# Designing a minibinder against a Nonomuraea isochorismatase-like protein

The target was an isochorismatase-like domain-containing protein from Nonomuraea, possibly a single domain of it.

Target sequence: MIALLVIDAQQEYSRTGALPVERFDQAISNIKRLLETARSSDVATVVHVRHISKVPGDRSFDAGSPGIDFVDEVRPAPDETVLTKHYIGSFSNPDLDRFLRSRQVDRVVICGFTSFICCDTTAREAVQLGYKVFYVDDAISEFSLGNITAQDLHRTVAAVQGAVFSTVTTTEDAVALLAGKM

Starting binder: DEDDVLILRLLDAMRLYAQNGGDDDEFQEELRDFYRFFRRIDGSDPEAVRRVMDILRSMFGVDFDEDDLDDDQ

The predicted pose of the binder on its target:
């Protein structure tokens, strides 16, 4: 079985959120394609990860804010698994590994936000837990850190992922994988 | 290049997080060192500094007192 992990596809990263990412619309469009394929596949399962800050009244990802809501185009279906995390690694919620094992998942496809925070950390955790990881480069994006551009962050994280952790791939190739055609 | 070094320091903090957890003293000290280095190369922009502190708090579960981190002593 293959799991599509949709990491933190939440309004806080949208144009109106507290942490707007670059290439948001492109990433969301690609995540939507991945979701559509996974939902119609006999070999795929979907997990949505939601980040919520531990700090009440926080400026970003506050539990009472619209920032924690999923982006409408990629919102979970009613029967799809949603797991909440409060830390950058998605496997910090122990239900994730338990769920994936219960579905006999051995391959994980990562998309969502951000490249250098939750996506990178989740990919590293998954590799250490024995999963084969596919990092969907064009379905992942990020914001800049001061003068460090989103482009430089994106490039560097993808290079590190591809060198030692993941198969860095595209939405097109990940769709074929999720469909059981590659 | 100082930008590449900053990114790699952040990724090394991620390694410590994965190894030791978010409450670990070594992880938190590495995030402090990342923040000090960030302040040195971009710290003249107070909006960028505030944004990085917000990210550290909301995503990493770490809350540094901004006044605890001297940038020009």
């Amino acid at each position: 079985m293959i799991a599509l992990l949709v990491i933190d596809a939440q309004q806080e990263y949208s144009r109106t959120g507290a942490l707007p990412v670059e290439r948001f619309d492109q990433a969301i469009s690609n995540i939507k394609r991945l979701l559509e394929t996974a939902r119609s596949s006999d070999v795929a399962t979907v997990v949505h990860v939601r980040h919520i800050s531990k700090v009440p009244g926080d400026r970003s990802f506050d539990a009472g804010s619209p920032g924690i809501d999923f982006v409408d185009e990629v919102r979970p279906a009613p029967d799809e698994t949603v797991l909440t995390k409060h830390y950058i690694g998605s496997f910090s919620n122990p239900d994730l590994d338990r769920f994936l094992r219960s579905r006999q998942v051995d391959r994980v496809v990562i998309c969502g936000f951000t490249s250098f925070i939750c996506c990178d950390t989740t990919a590293r955790e998954a590799v250490q837990l024995g999963y084969k990881v596919f990092y969907v480069d064009d379905a992942i994006s990020e914001f800049s850190l001061g003068n460090i551009t989103a482009q430089d962050l994106h490039r560097t994280v993808a290079a590190v992922q591809g060198a030692v952790f993941s198969t860095v791939t595209t939405t097109e190739d990940a769709v074929a994988l999720l469909a059981g055609k590659m | 290049d100082e930008d590449d070094v900053l990114i790699l320091r952040l990724l090394d903090a991620m390694r410590l997080y994965a190894q030791n957890g978010g409450d670990d003293d070594e992880f938190q000290e590495e995030l402090r060192d990342f923040y000090r280095f960030f302040r040195r190369i971009d710290g003249s922009d107070p909006e960028a500094v505030r944004r990085v502190m917000d990210i550290l708090r909301s995503m990493f579960g770490v809350d540094f007192d901004e006044d605890d981190l001297d940038d020009d002593q």

All structures, and all verdicts on binding, were computed rather than measured.

## The loop around the target's N147

The first trial took the starting binder as the template and swapped D to S at position 42 and A to T at position 48. D42, in helix 2, lay against the target's G146 and N147 and hydrogen-bonded to N147, while A48 only grazed G146. With these swaps applied, predicted binding was reduced. The complex could not be modelled reliably, but serine may have been too short to reach N147.

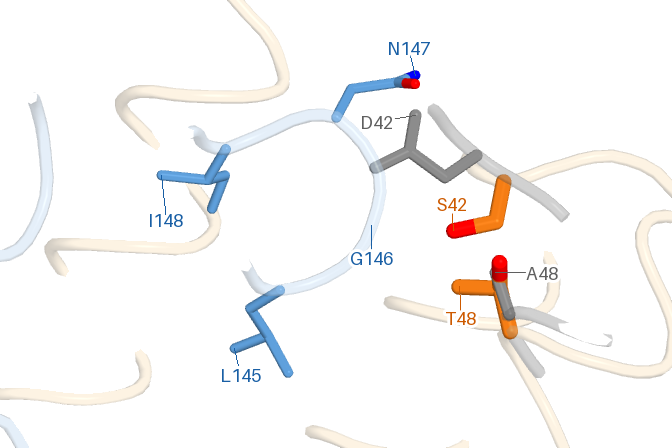
D to S at 42 and A to T at 48 by the target's G146 and N147, with old side chains gray, new ones orange and target residues blue. Dashes in these pictures mark polar contacts in a single prediction; the text goes by what most predictions agree on, which may be fewer bonds.

## The surface around the target's I88

Trial 2 swapped A to P at position 48, S to N at 58 and F to Q at 60, all in helix 3. Besides A48's light contact, S58 had hydrogen-bonded to the target's H51 and S60, and F60 had rested on its I88 and I117. In this case, affinity was expected to fall sharply. No dependable pose emerged. Proline could have disturbed the helix, and glutamine would cover the isoleucines poorly.

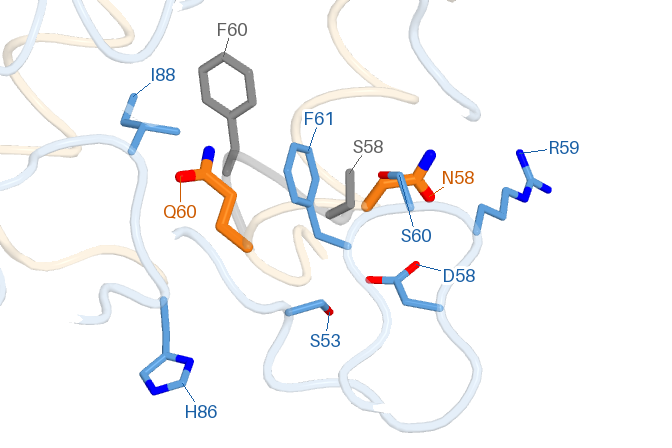
S to N at 58 and F to Q at 60 near the target's D58, S60 and I88.

Trial 3 swapped L to I at position 6, Y to E at 17 and F to I at 60. In helix 1, L6 touched the target's I148 and Y17 spread over Y87, I88, G89 and T121. F60 lay on I88 and I117. In the presence of these swaps, modelled binding appeared diminished. The placement was uncertain, but trading both rings over I88 for smaller groups, one charged, probably cost packing.

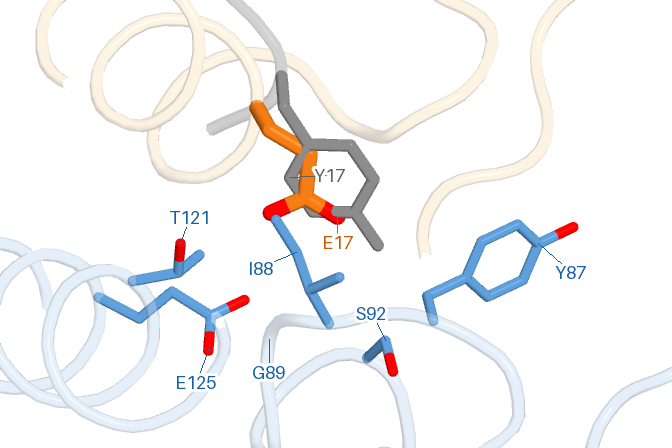
Y to E at 17 beside the target's Y87, I88 and T121.

Trial 4 swapped Y to L at position 17, F to S at 34 and F to K at 60. This again replaced the rings over I88, along with F34, which brushed the target's L145. With all three applied, predicted binding was greatly reduced, and no trustworthy complex formed. Lysine brought charge to a greasy patch, and serine may have weakened the binder's own core.

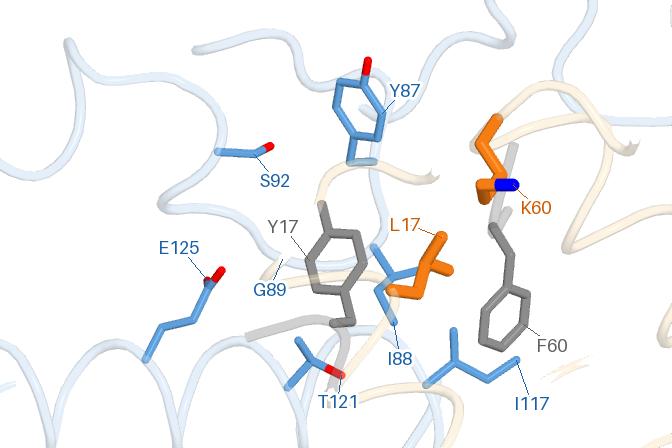
Y to L at 17 and F to K at 60 around the target's I88, I117 and T121.

Trial 5 swapped F to I at position 34, at the edge of the target's L145, and D to Y at 42, against G146 and N147. Here affinity was expected to stay put. I34 had no consistent target contact, while Y42 kept the packing and the hydrogen bond to the N147 backbone. Apparently neither the ring at 34 nor the charge at 42 was essential.

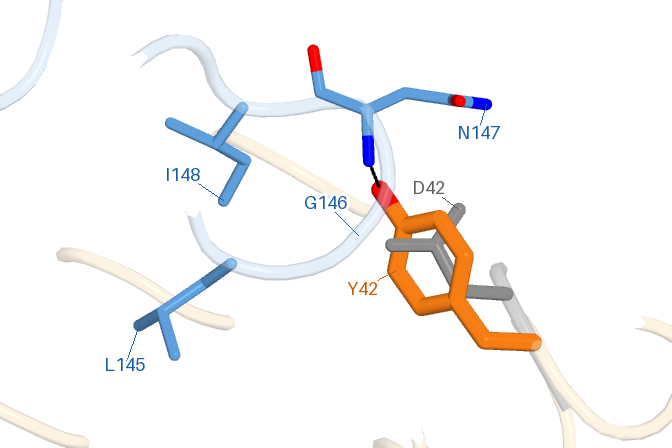
D to Y at 42 against the target's loop from L145 to I148.

Trial 6 swapped L to F at position 10, F to Q at 34 and F to Q at 60. L10 had sat on the target's F116, F34 near L145, and F60 on I88 and I117. In their presence, modelled binding appeared much diminished. Without a credible pose the cause stayed open, though two hydrophobic rings had given way to polar groups.

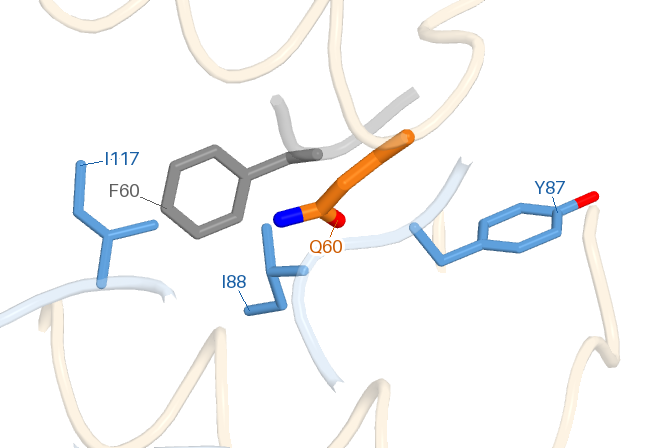
F to Q at 60 by the target's Y87, I88 and I117.

Trial 7 swapped I to E at position 55, which lay on the target's L19 and F143, and F to V at 60, over I88 and I117. With this pair applied, predicted binding was reduced, and the binder could not be placed with confidence. Glutamate would be costly to bury there, and valine may have lacked reach. Position 60 had never changed alone, so its share in these losses was uncertain.

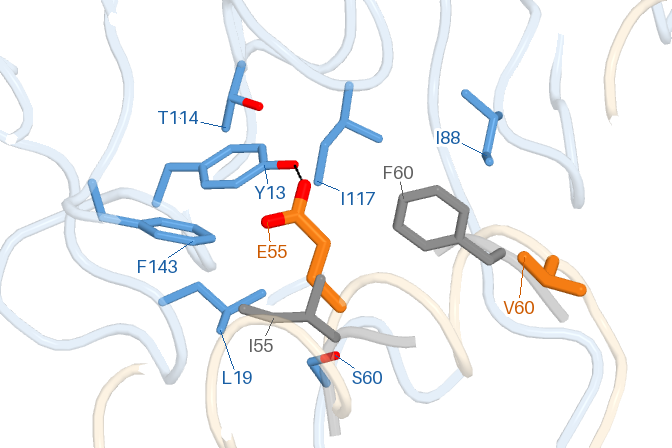
I to E at 55 and F to V at 60 among the target's L19, I88, I117 and F143.

## The pocket by the target's H51

Trial 8 swapped D to N at position 42, the partner of the target's N147, and M to F at 59, which nestled against H51, F61 and I117. After these swaps, affinity was expected to increase, and this design became the template. N42 kept the hydrogen bonds to N147. F59 retained methionine's neighbours, added I88 and C118, and made a backbone hydrogen bond with I88. The ring probably filled the pocket better, though its effect was not isolated.

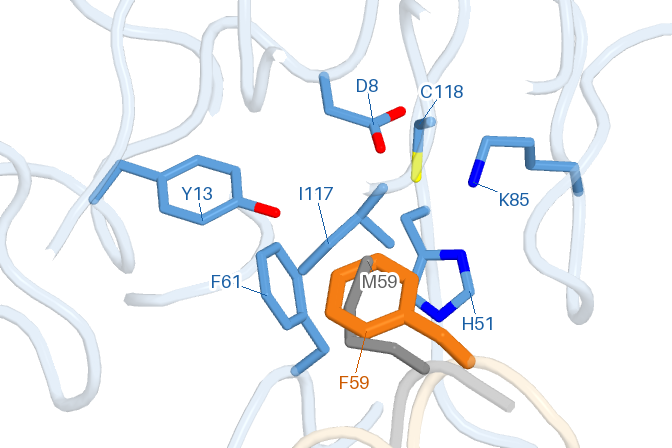
M to F at 59 among the target's H51, F61, I117 and C118.

Trial 9 swapped F to Y at position 38, V to L at 52 and F to A at 59. F38 lay on the target's L145 and G146, V52 skimmed L145, and F59 occupied the pocket. With these present, modelled binding appeared severely diminished. No reliable pose remained, and the likeliest explanation was that alanine left the pocket largely empty.

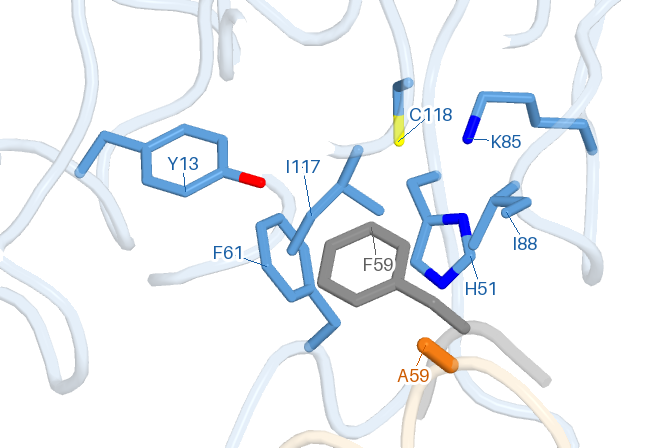
F to A at 59 by the target's H51, F61, I117 and C118.

## The target's F143 and its helix around T121

Trial 10 swapped R to Q at position 15 and R to K at 51. R15 scarcely reached the target's R124, while R51 lay on F143 and hydrogen-bonded to the S144 backbone. With both applied, predicted binding was greatly enhanced, and the design became the template. Q15 hydrogen-bonded to R124 and touched F165, and K51 added L19 to arginine's contacts. Replacing a like charge beside R124 with a hydrogen-bond partner plausibly helped, but either swap could have contributed.

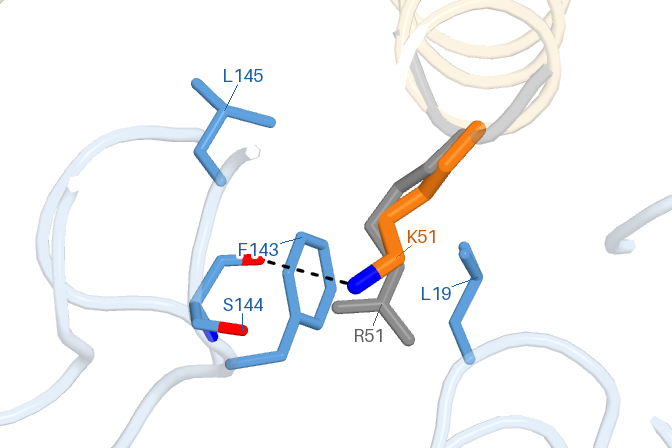
R to K at 51 beside the target's L19, F143 and S144.

Trial 11 swapped M to N at position 14, I to L at 55 and F to M at 60. In the template, M14 and F60 touched the target's I88, and I55 touched I117 and F143. In this event, affinity was expected to increase, and all three swaps were carried into the template. N14 hydrogen-bonded to D120, T121 and the F116 backbone, while L55 kept F143 and M60 kept I88. The amide likely satisfied polar groups that methionine could not, although it was not tested alone.

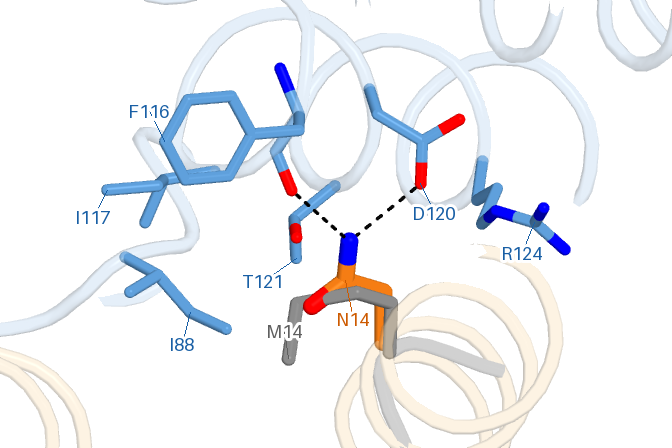
M to N at 14 among the target's F116, D120 and T121.

## Along the binder's helix 3

Trial 12 swapped E to Y at position 47, which had no lasting target contact, and D to E at 54, which formed a salt bridge with the target's R59. In their presence, modelled binding appeared unaffected, so the template stood. Y47 found no steady partner and E54 kept the bridge, suggesting that the charge mattered more than the length.

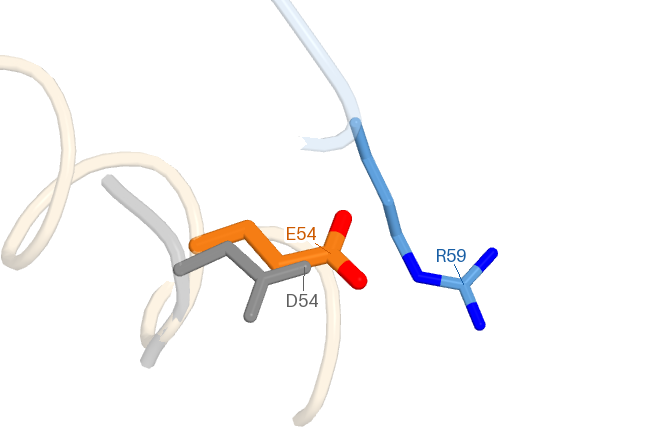
D to E at 54 opposite the target's R59.

Trial 13 swapped E to Q at the uninvolved position 47 and F to W at 59, in the pocket lined by the target's H51, F61, I88, I117 and C118. With these applied, predicted binding was maintained, leaving the template unchanged. W59 touched the same residues but lacked the backbone hydrogen bond with I88. The pocket seemed to accept a larger ring without rewarding it.

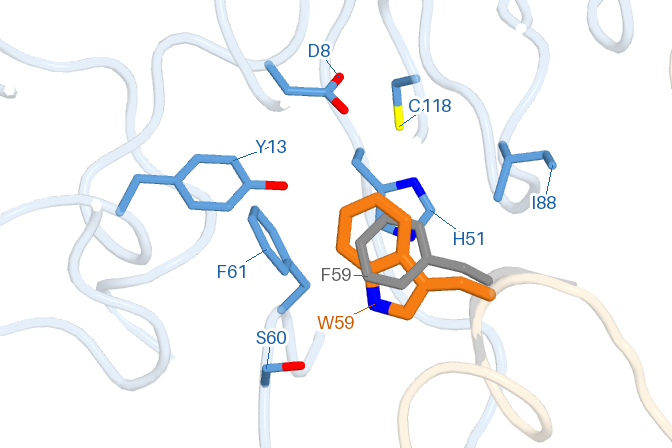
F to W at 59 among the target's H51, F61, I88 and C118.

Trial 14 swapped L to R at position 6, on the target's I148, and M to E at 60, on I88. This time affinity was expected to decrease. R6 still touched I148 and hydrogen-bonded to N147. E60 left I88 for H86, Y87 and a salt bridge with the target's K54. The new polar contacts apparently did not repay the loss of hydrophobic side chains at these sites.

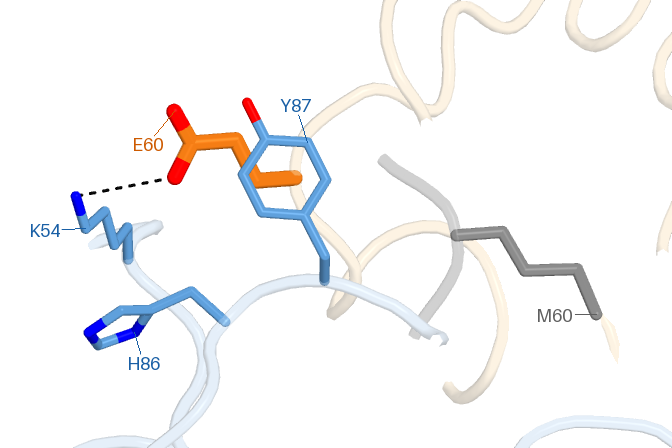
M to E at 60 near the target's K54, H86 and Y87, with the old binder laid onto the new pose.

Trial 15 swapped V to P at position 52, just touching the target's L145, and F to W at 59, in the H51 pocket. With both present, modelled binding appeared diminished. P52 settled on L145 and W59 additionally reached Y13, but the binder's K51 lost its hydrogen bond to S144. Since tryptophan had been tolerated in trial 13, suspicion fell on proline distorting helix 3.

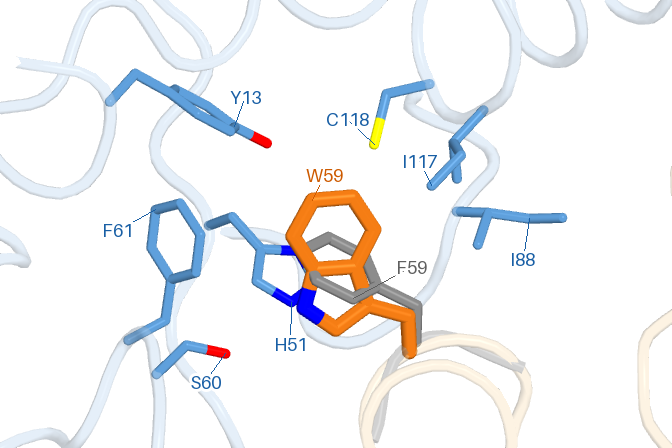
F to W at 59 beside the target's Y13, H51, F61 and I117.

## The binder's helix 1 and its neighbours

Trial 16 swapped D to N at position 3, I to V at 7 and I to V at 41. D3 touched the target's I148 near the like-charged D152, I7 lay across I148, D152, L153 and T156, and I41 grazed N147. With these applied, predicted binding was maintained, and the template was kept. N3 hydrogen-bonded to the N147 backbone, V7 lost D152, and V41 stayed marginal. Small gains and losses may have cancelled.

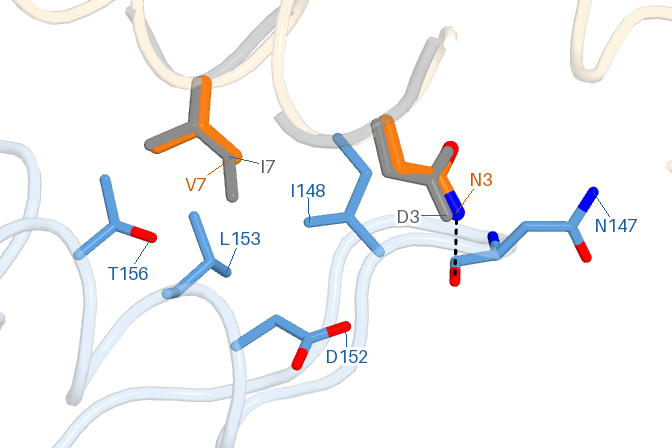
I to V at 7 and D to N at 3 by the target's N147, I148, D152 and T156.

Trial 17 swapped Y to K at position 17, K to Y at 51 and F to Y at 59. Y17 covered the target's Y87, I88, G89 and T121, K51 engaged L19, F143 and S144, and F59 filled the pocket. After these swaps, affinity was expected to drop steeply. K17 kept only I88, and Y51 hardly met the target. Y59 hydrogen-bonded to Y13 but held only I117 of its former contacts, perhaps because its hydroxyl shifted the ring. All three sites had loosened together.

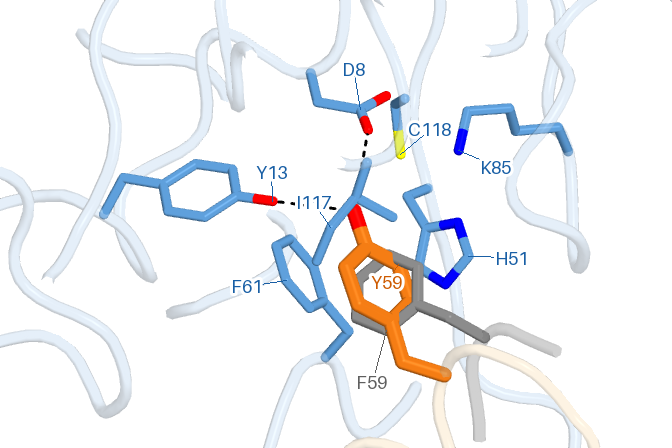
F to Y at 59 near the target's Y13, H51, F61 and I117.

## The interface as a whole

The best design was the template from trial 11, carrying N14, Q15, N42, K51, L55, F59 and M60. Its interface was modelled with confidence, and it was predicted to bind far better than the start.

Final binder: DEDDVLILRLLDANQLYAQNGGDDDEFQEELRDFYRFFRRINGSDPEAVRKVMDLLRSFMGVDFDEDDLDDDQ

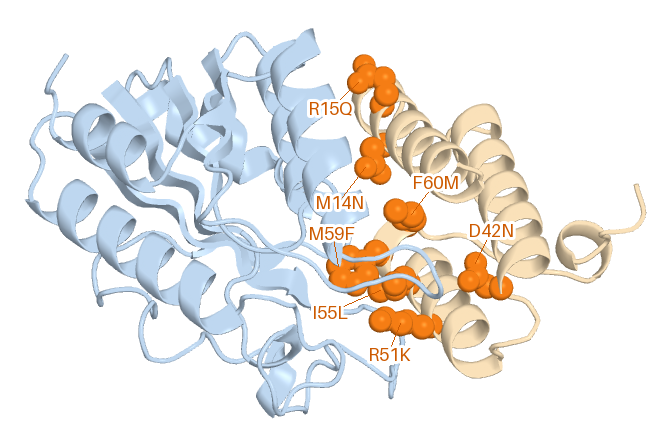
The whole final complex, with the target pale blue, the binder pale orange and side chains that differ from the start as orange spheres.

The predictions favored a hydrophobic ring at binder position 59, phenylalanine or tryptophan, in the pocket by the target's H51, F61 and I117. Around it they favored tyrosine at 17 and a long nonpolar side chain at 60 over the target's I88, and an aliphatic residue at 55 on F143. Hydrophobic residues at 6, 7, 10 and 11 covered the target's F116, I148 and the helix from L153 to V160.

The favored polar residues had specific target partners: asparagine at 14 for D120 and T121, glutamine at 15 for R124, lysine at 51 for the S144 backbone, and an acid at 54 for R59. Position 42 accepted aspartate, asparagine or tyrosine, each reaching the N147 backbone.

The predictions disfavored designs with proline in helix 3, charge at 55 or 60, alanine or tyrosine at 59, or no ring at 17. Because swaps always came in groups, each of these preferences remains an inference.